# Reshaping a nanobody against a pepper glutathione transferase

A single tryptophan sits among the tyrosines, methionines and charged side chains of one site on a glutathione transferase from Capsicum. This enzyme is our target, and the binder is a nanobody whose long CDR3 loop lies against that tryptophan. Every structure and binding change here is a computer prediction, and none has been observed in an experiment.

Target sequence: MTTSSVKLLGVWASPYVNRVEIALKIKSIESEFIQENMLNKSELLLKSNPVYKKIPVLFHDEKPICESLVILQHIDEAWPSGPSILPSDPYDRAIARFWASYIDEKWYPLIVDFTNAEGKEAKAAVQEKMSEGNLLLEEAFIKISKGKSFFGGDRIGYLDIVLGSLLGWVKAIEMMNETKILDEIKMPSLAEWDGRFCMDNVVKDIIPQPEKLVEVYRKYINRKKATSN

Starting nanobody: EVQLVESGGGLVQPGRSLTLSCAASGFTVEYATMGWYRQAPGKQRELVALIDRLGTYYADSVKGRFTISRDNAKNSIYLQMNSLRPEDTALYYCAKIDMIDDHGQLDLIFYWGQGTQVTVSS

Modelled complex:
Amino acid sequence: MTTSSVKLLGVWASPYVNRVEIALKIKSIESEFIQENMLNKSELLLKSNPVYKKIPVLFHDEKPICESLVILQHIDEAWPSGPSILPSDPYDRAIARFWASYIDEKWYPLIVDFTNAEGKEAKAAVQEKMSEGNLLLEEAFIKISKGKSFFGGDRIGYLDIVLGSLLGWVKAIEMMNETKILDEIKMPSLAEWDGRFCMDNVVKDIIPQPEKLVEVYRKYINRKKATSN
Amino acid sequence: EVQLVESGGGLVQPGRSLTLSCAASGFTVEYATMGWYRQAPGKQRELVALIDRLGTYYADSVKGRFTISRDNAKNSIYLQMNSLRPEDTALYYCAKIDMIDDHGQLDLIFYWGQGTQVTVSS
């Protein structure tokens, strides 16, 4: 019987925490979930991730690992006998890491910026950039999936987890702005993929429903202390 | 540049009504998350009412008595305050609330007006 200890420090509504939950479930790894309060960060969080002071933090045998993309790769390497998350080919691995970086550093921040863009012209400018990014992701899906169901081929892989875990909040943002971000006319393959990913048995109990995330957002506004600044 | 200008405060007797207004510039209220907050002497600023594209939310202490509304043509929000009580005495602030993603952490930025005083006494 293994003595390995796995703990995940996070918040259930965080898409970055959801990435780690999905990866652990793919590997059939049991873990203890430690609920964090990001409005009053715990001593555990501040000690375990003093650089960024952010969740998720994965504790593997008491050793903290930070950053969701780093954690995903660690899980794949530490438990190699489970289903692979990253591709085996070095070039395919590099491409997967490239698109993960684009999603987190360019694509998703634009979607958040759209919510806050002020006025008709500013919203139109952000929406143009969002459309460009969406077309790039549609093309990437077609090329990487090679006609199969997922970025990972026949099964959920690294890029499916990276992008798919954001879908709950993307749809919550669509609801709050009465707009369509995942446009099935311009990105038909990704729109179909969205449906397949969200219904997958690994995913469906982990990714929160958009309606619940809108409620989380409203509760967060109510709970966050107003500042005079 | 986000600017919020509250008006409509004053001295009123208990049981009476008052309407607060918040004129916004630098953004469109139709697409924004907006709120009314209040701060009584010696207390922290608290949420009174919230309005977004999906609807409204009210603090329990004002539910049924206060109504938040939006006029997109005037780029303004309002707070209708009915059945006022001495406990409603406070400086009332209009707020615009933005969502941000700070390296994978959801957070909020508040933009405030100067506030308008509401005093409920006989």

Residues are numbered sequentially along each chain, with no antibody scheme. Each variant is built on the best design so far, called the baseline.

## H103G

The binder's H103, in CDR3, rests against the target's K54. In terms of binding the target, H103G presumably makes the nanobody superior to the starting design, and it becomes the baseline.

Glycine itself only grazes the target, but neighboring G104 gains a backbone hydrogen bond to the target's S14. Added flexibility may let the loop settle more comfortably.

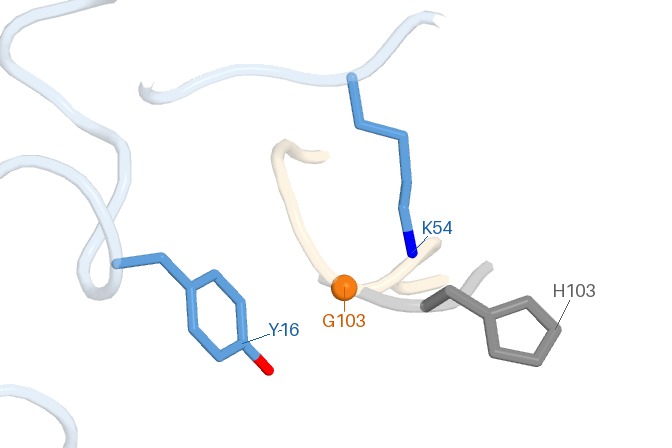
H103G beside Y16 and K54, with the old side chain in gray, the new residue in orange and target residues in blue. The close-ups each come from a single predicted structure, whose polar contacts are dashed; the text follows the consensus of the predictions, so the two can differ.

## D52S

In CDR2, D52 forms a salt bridge with the target's R218. The predicted call on D52S is that it sharply reduces binding.

No reliable pose emerges. Serine is shorter and uncharged, so losing the pairing with arginine is the likely cost.

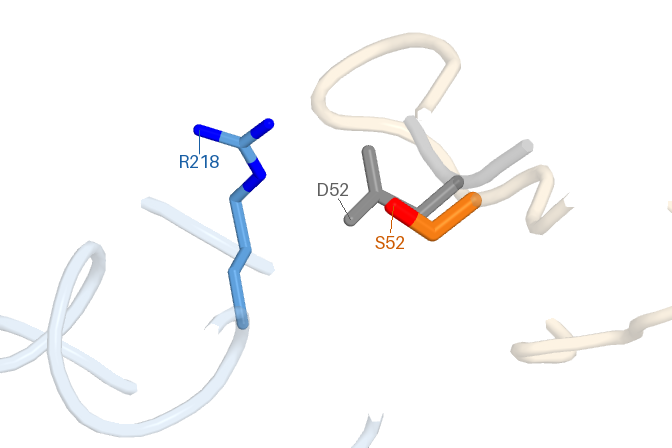
D52S and the target's R218.

## Y57H

Y57, also in CDR2, lies against the target's N222 and hydrogen-bonds to it. For predicted binding, Y57H is neither a gain nor a loss, so tyrosine stays.

Histidine keeps both interactions, suggesting that either polar ring can do this job.

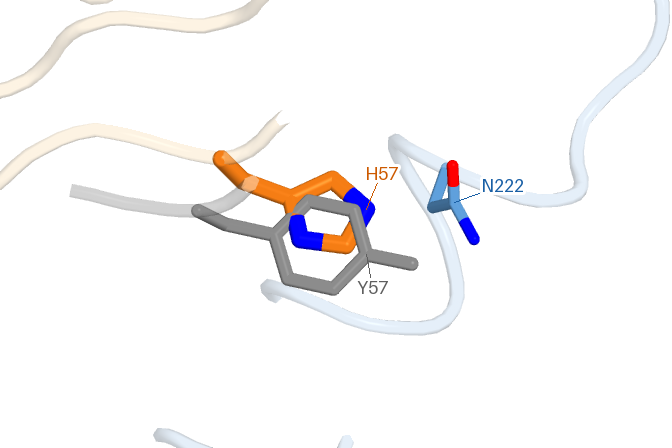
Y57H and the target's N222.

## G103H and G104A

This variant restores histidine at 103, where glycine skims the target's Y16, K54 and I55, and adds a methyl group to G104, whose backbone bonds to the target's S14. The pair presumably leaves binding on par with the baseline, and neither substitution is kept.

H103 meets the target's Y52 and K54, and A104 its Y16. The binder's D102 gains a salt bridge to K54 but stops packing against it, while D101 loses its packing with Y16. These changes may roughly cancel.

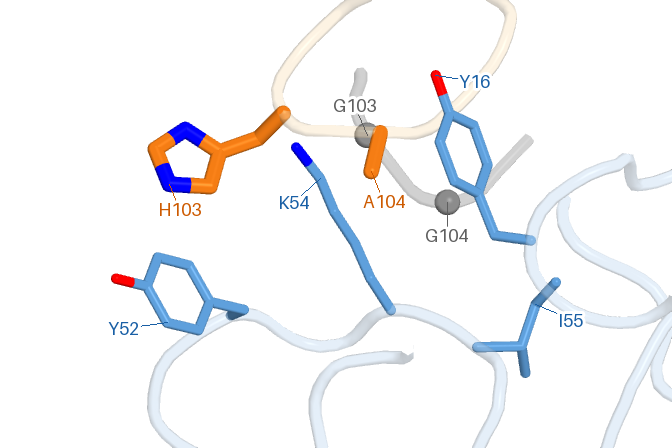
G103H and G104A among the target's Y16, Y52, K54 and I55.

## Y31F

Y31, in CDR1, leans on the target's K120 and K123. The prediction for Y31F is essentially no change in binding, and the baseline stands.

Phenylalanine retains only the K123 contact, so the hydroxyl and the contact with K120 appear dispensable.

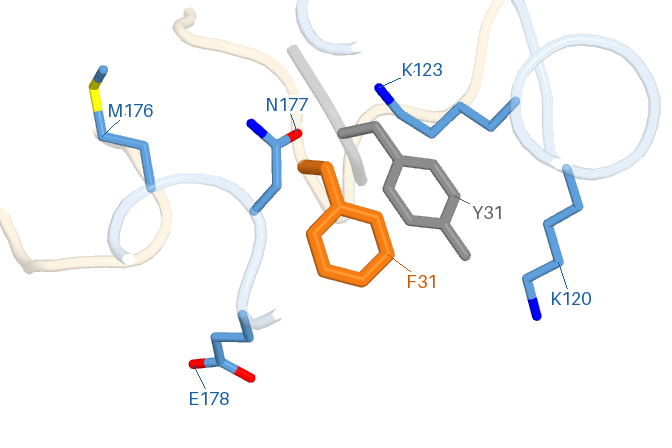
Y31F near the target's K120, K123, M176, N177 and E178.

## D102L

D102, in CDR3, presses against the target's K54 and makes a backbone hydrogen bond to it. In modelled binding, D102L is a large step backward.

The complex is too uncertain to read contacts from. Leucine has the same backbone groups, but a greasy side chain probably suits the neighborhood of a lysine much less than an acid does.

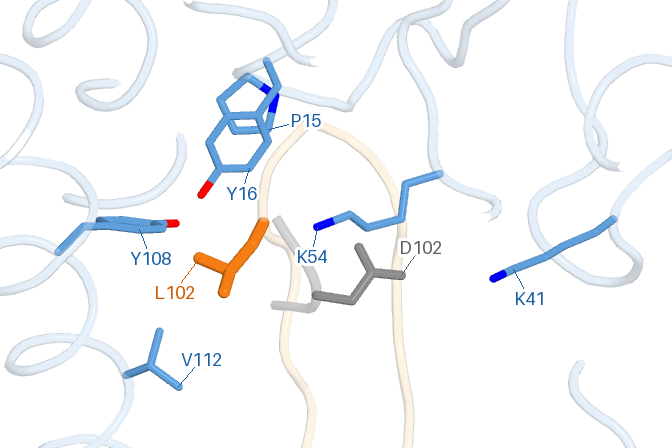
D102L laid onto the baseline's pose, with target residues including Y16, K41, K54 and Y108.

## D107W and I109T

Farther along CDR3, D107 hydrogen-bonds to the target's Y220 and pairs with its K224, while I109 hardly reaches its N229. Together, D107W and I109T presumably make the binder inferior to the baseline.

The variant cannot be placed with confidence. Trading a well-connected acid for a bulky neutral ring is the likelier cause, although the two effects cannot be separated.

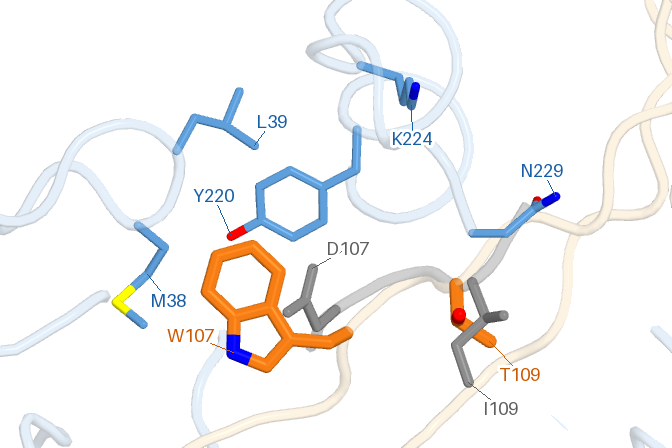
D107W and I109T with the target's M38, L39, Y220, K224 and N229.

## G103V

Valine now replaces the CDR3 glycine that brushes the target's Y16, K54 and I55. The predicted call is that G103V reduces binding.

There is no dependable pose to explain why. Valine branches right beside the backbone and may restrict a loop shape that glycine allows.

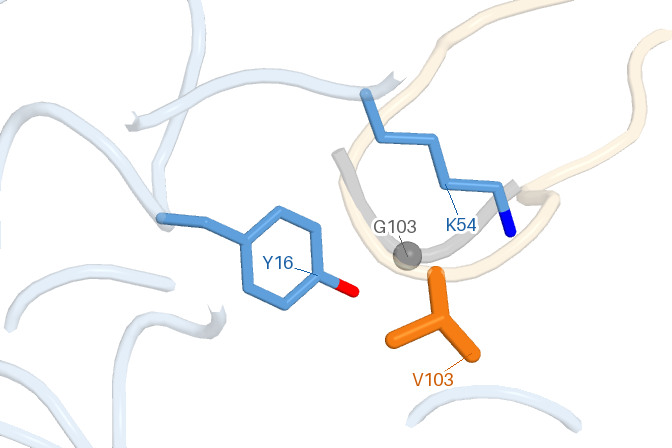
G103V beside the target's Y16 and K54.

## L108V

L108, in CDR3, nestles against the target's Y217, Y220, I221 and K224, around the end of a helix. In predicted binding, L108V is an improvement, and it joins H103G in the baseline.

Valine touches the same residues, and the binder's L54 regains a contact with the target's V214. A more compact side chain may seat the nanobody better, though the contacts alone do not settle this.

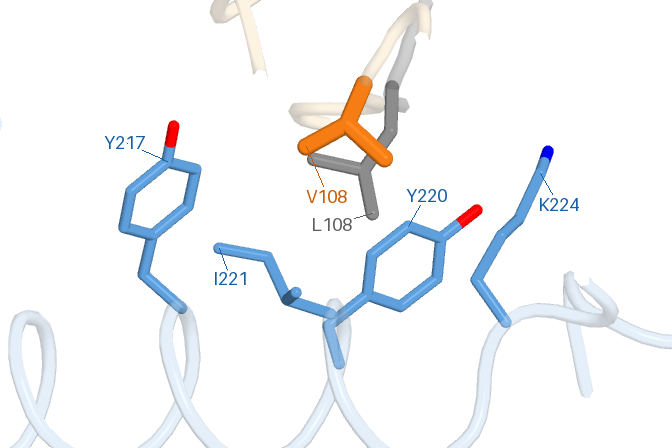
L108V against the target's Y217, Y220, I221 and K224.

## G103M and D107L

In CDR3, G103 now skims the target's Y16 and I55, while D107 still bonds to its Y220 and K224. Combining G103M with D107L presumably makes the binder far inferior to the baseline.

No trustworthy pose results. Leucine's side chain can form neither the hydrogen bond nor the salt bridge, which again points to D107, but methionine may share the blame.

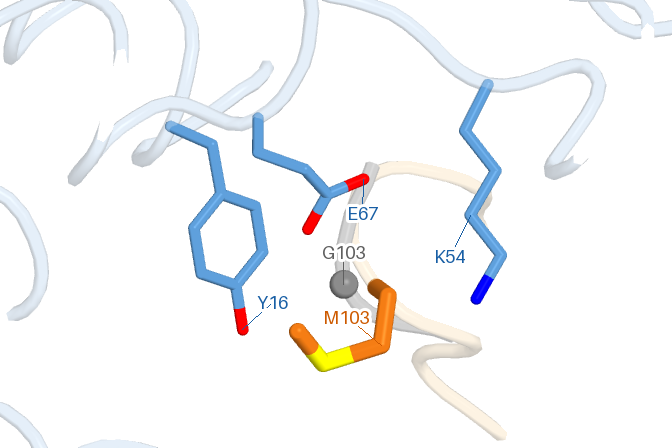
G103M near the target's Y16, K54 and E67.

## G103R

The same lightly engaged glycine, next to the target's Y16 and I55, becomes a long, positive arginine. G103R is predicted to do little to binding, so glycine remains.

Arginine reaches the target's Y52 and K54. The binder's D102 gains a salt bridge, and its M99 and L106 gain backbone hydrogen bonds, but G104 loses its bond to the target's S14. This looks like an even trade, and it suggests that size alone does not govern position 103.

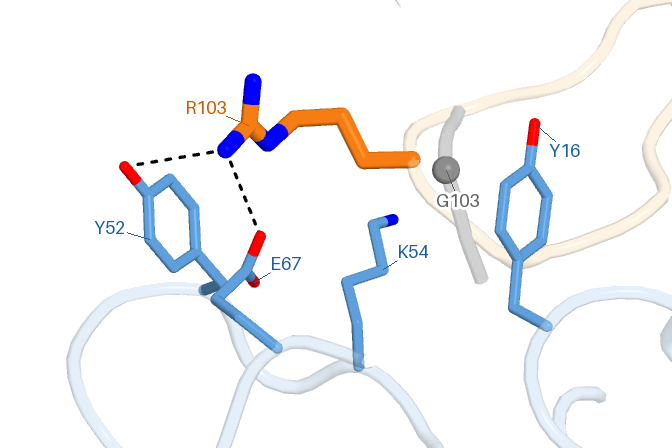
G103R with the target's Y16, Y52, K54 and E67.

## Y31L

Back in CDR1, Y31 rests on the target's K123. In computed binding, Y31L is neither ahead of the baseline nor behind it, and it is not carried forward.

Leucine touches the target's G119 as well as K123. An aromatic ring seems unnecessary for lying along this lysine.

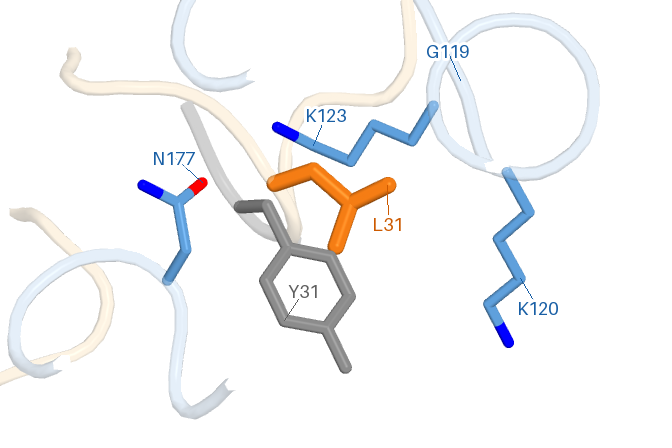
Y31L near the target's G119, K120, K123 and N177.

## R53L

R53, in CDR2, contacts the target's M176 and forms a salt bridge with its E178. R53L presumably leaves the binder level with the baseline, which keeps arginine.

Leucine lies against the target's M176, N177 and E178. Its packing may offset the lost charge pair, or that salt bridge may contribute little.

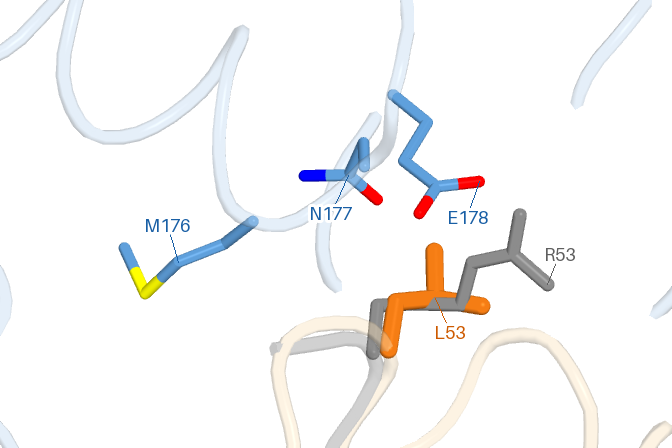
R53L with the target's M176, N177 and E178.

## Y57E and Q105F

Y57 in CDR2 touches the target's N222, and Q105 in CDR3 touches its M38. The predicted call on Y57E with Q105F is greatly enhanced binding, and both enter the baseline.

E57 forms a salt bridge with the target's R218, joining the binder's D52. F105 spreads across the target's V11, A13, S14, M38 and Y220, and the binder's L106 also reaches Y220. A second acid at the arginine and a ring in a largely nonpolar patch are both plausible gains, but neither is tested alone.

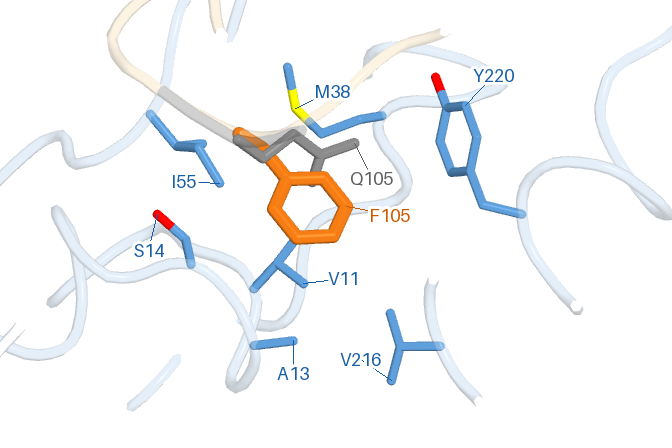
Q105F among the target's V11, A13, S14, M38, I55, V216 and Y220.

## G26A and F105G

G26, in CDR1, scarcely meets the target's E118, whereas F105 covers the patch around its M38 and Y220. For expected binding, G26A with F105G is a step backward from the baseline.

A26 remains peripheral. G105 only grazes the target's Y16, and G104 loses its bond to the target's S14. The missing ring is the likelier explanation, though an effect of G26A cannot be excluded.

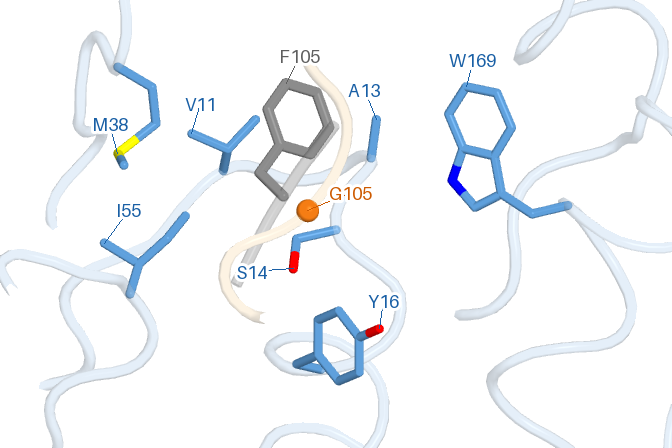
F105G with target residues including V11, A13, S14, Y16 and M38.

## D52E and V108L

This variant lengthens two side chains: D52, paired with the target's R218, and V108, set against its Y217, Y220 and K224. Together, D52E and V108L presumably leave the binder far inferior to the baseline.

The nanobody docks differently, with E52 just brushing the target's K219 and L108 moving to its M38 and L39. Earlier designs hold the original pose with leucine at 108, so suspicion falls mainly on glutamate's extra length.

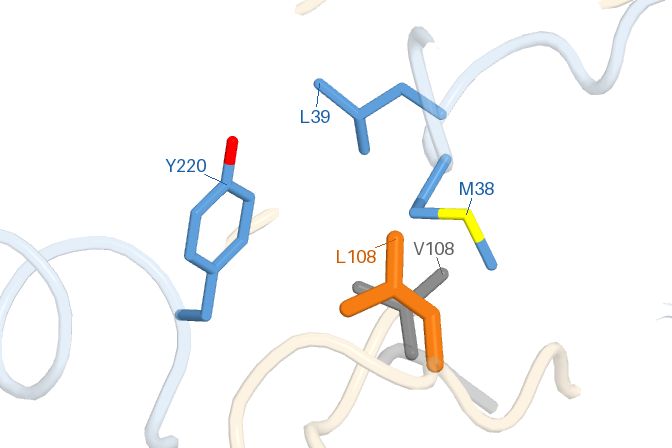
V108L with the two binders overlaid, showing the target's M38, L39 and Y220.

## The resulting design

The best design carries Y57E, H103G, Q105F and L108V. It is predicted to bind far better than the starting nanobody, and its interface is modelled with confidence.

Final sequence: EVQLVESGGGLVQPGRSLTLSCAASGFTVEYATMGWYRQAPGKQRELVALIDRLGTEYADSVKGRFTISRDNAKNSIYLQMNSLRPEDTALYYCAKIDMIDDGGFLDVIFYWGQGTQVTVSS

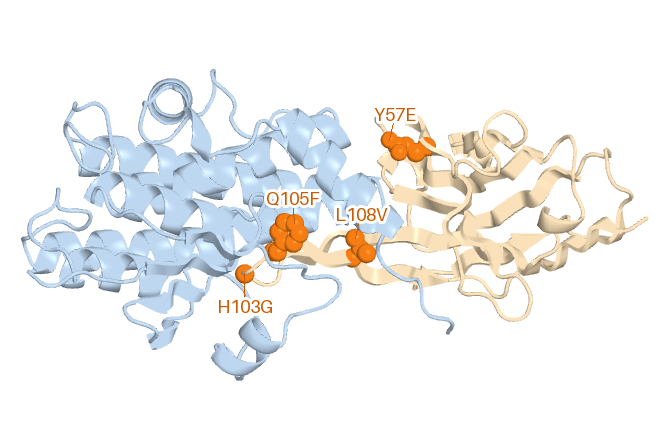
The whole final complex, with the target in pale blue, the binder in pale orange and the substituted side chains as orange spheres.

## What this target wants

The predictions favor acids facing the target's positive residues: the binder's D52 and E57 at R218, D102 at K54, and D107 at K224. They also favor nonpolar packing around the target's Y217 and Y220, with phenylalanine at binder position 105 and a compact valine at 108. The untested L106 covers the site's tryptophan, W169. Support for E57, F105 and D107 comes only from paired substitutions.

Glycine is favored at binder position 103, although arginine does about as well. Position 31 accepts phenylalanine or leucine, and position 53 accepts leucine, with no predicted gain.

The predictions argue against neutral replacements for the binder's D52, D102 and probably D107, against valine at 103, and probably against stripping the ring from 105. Even glutamate at 52 looks risky, so an acid's reach may matter along with its charge.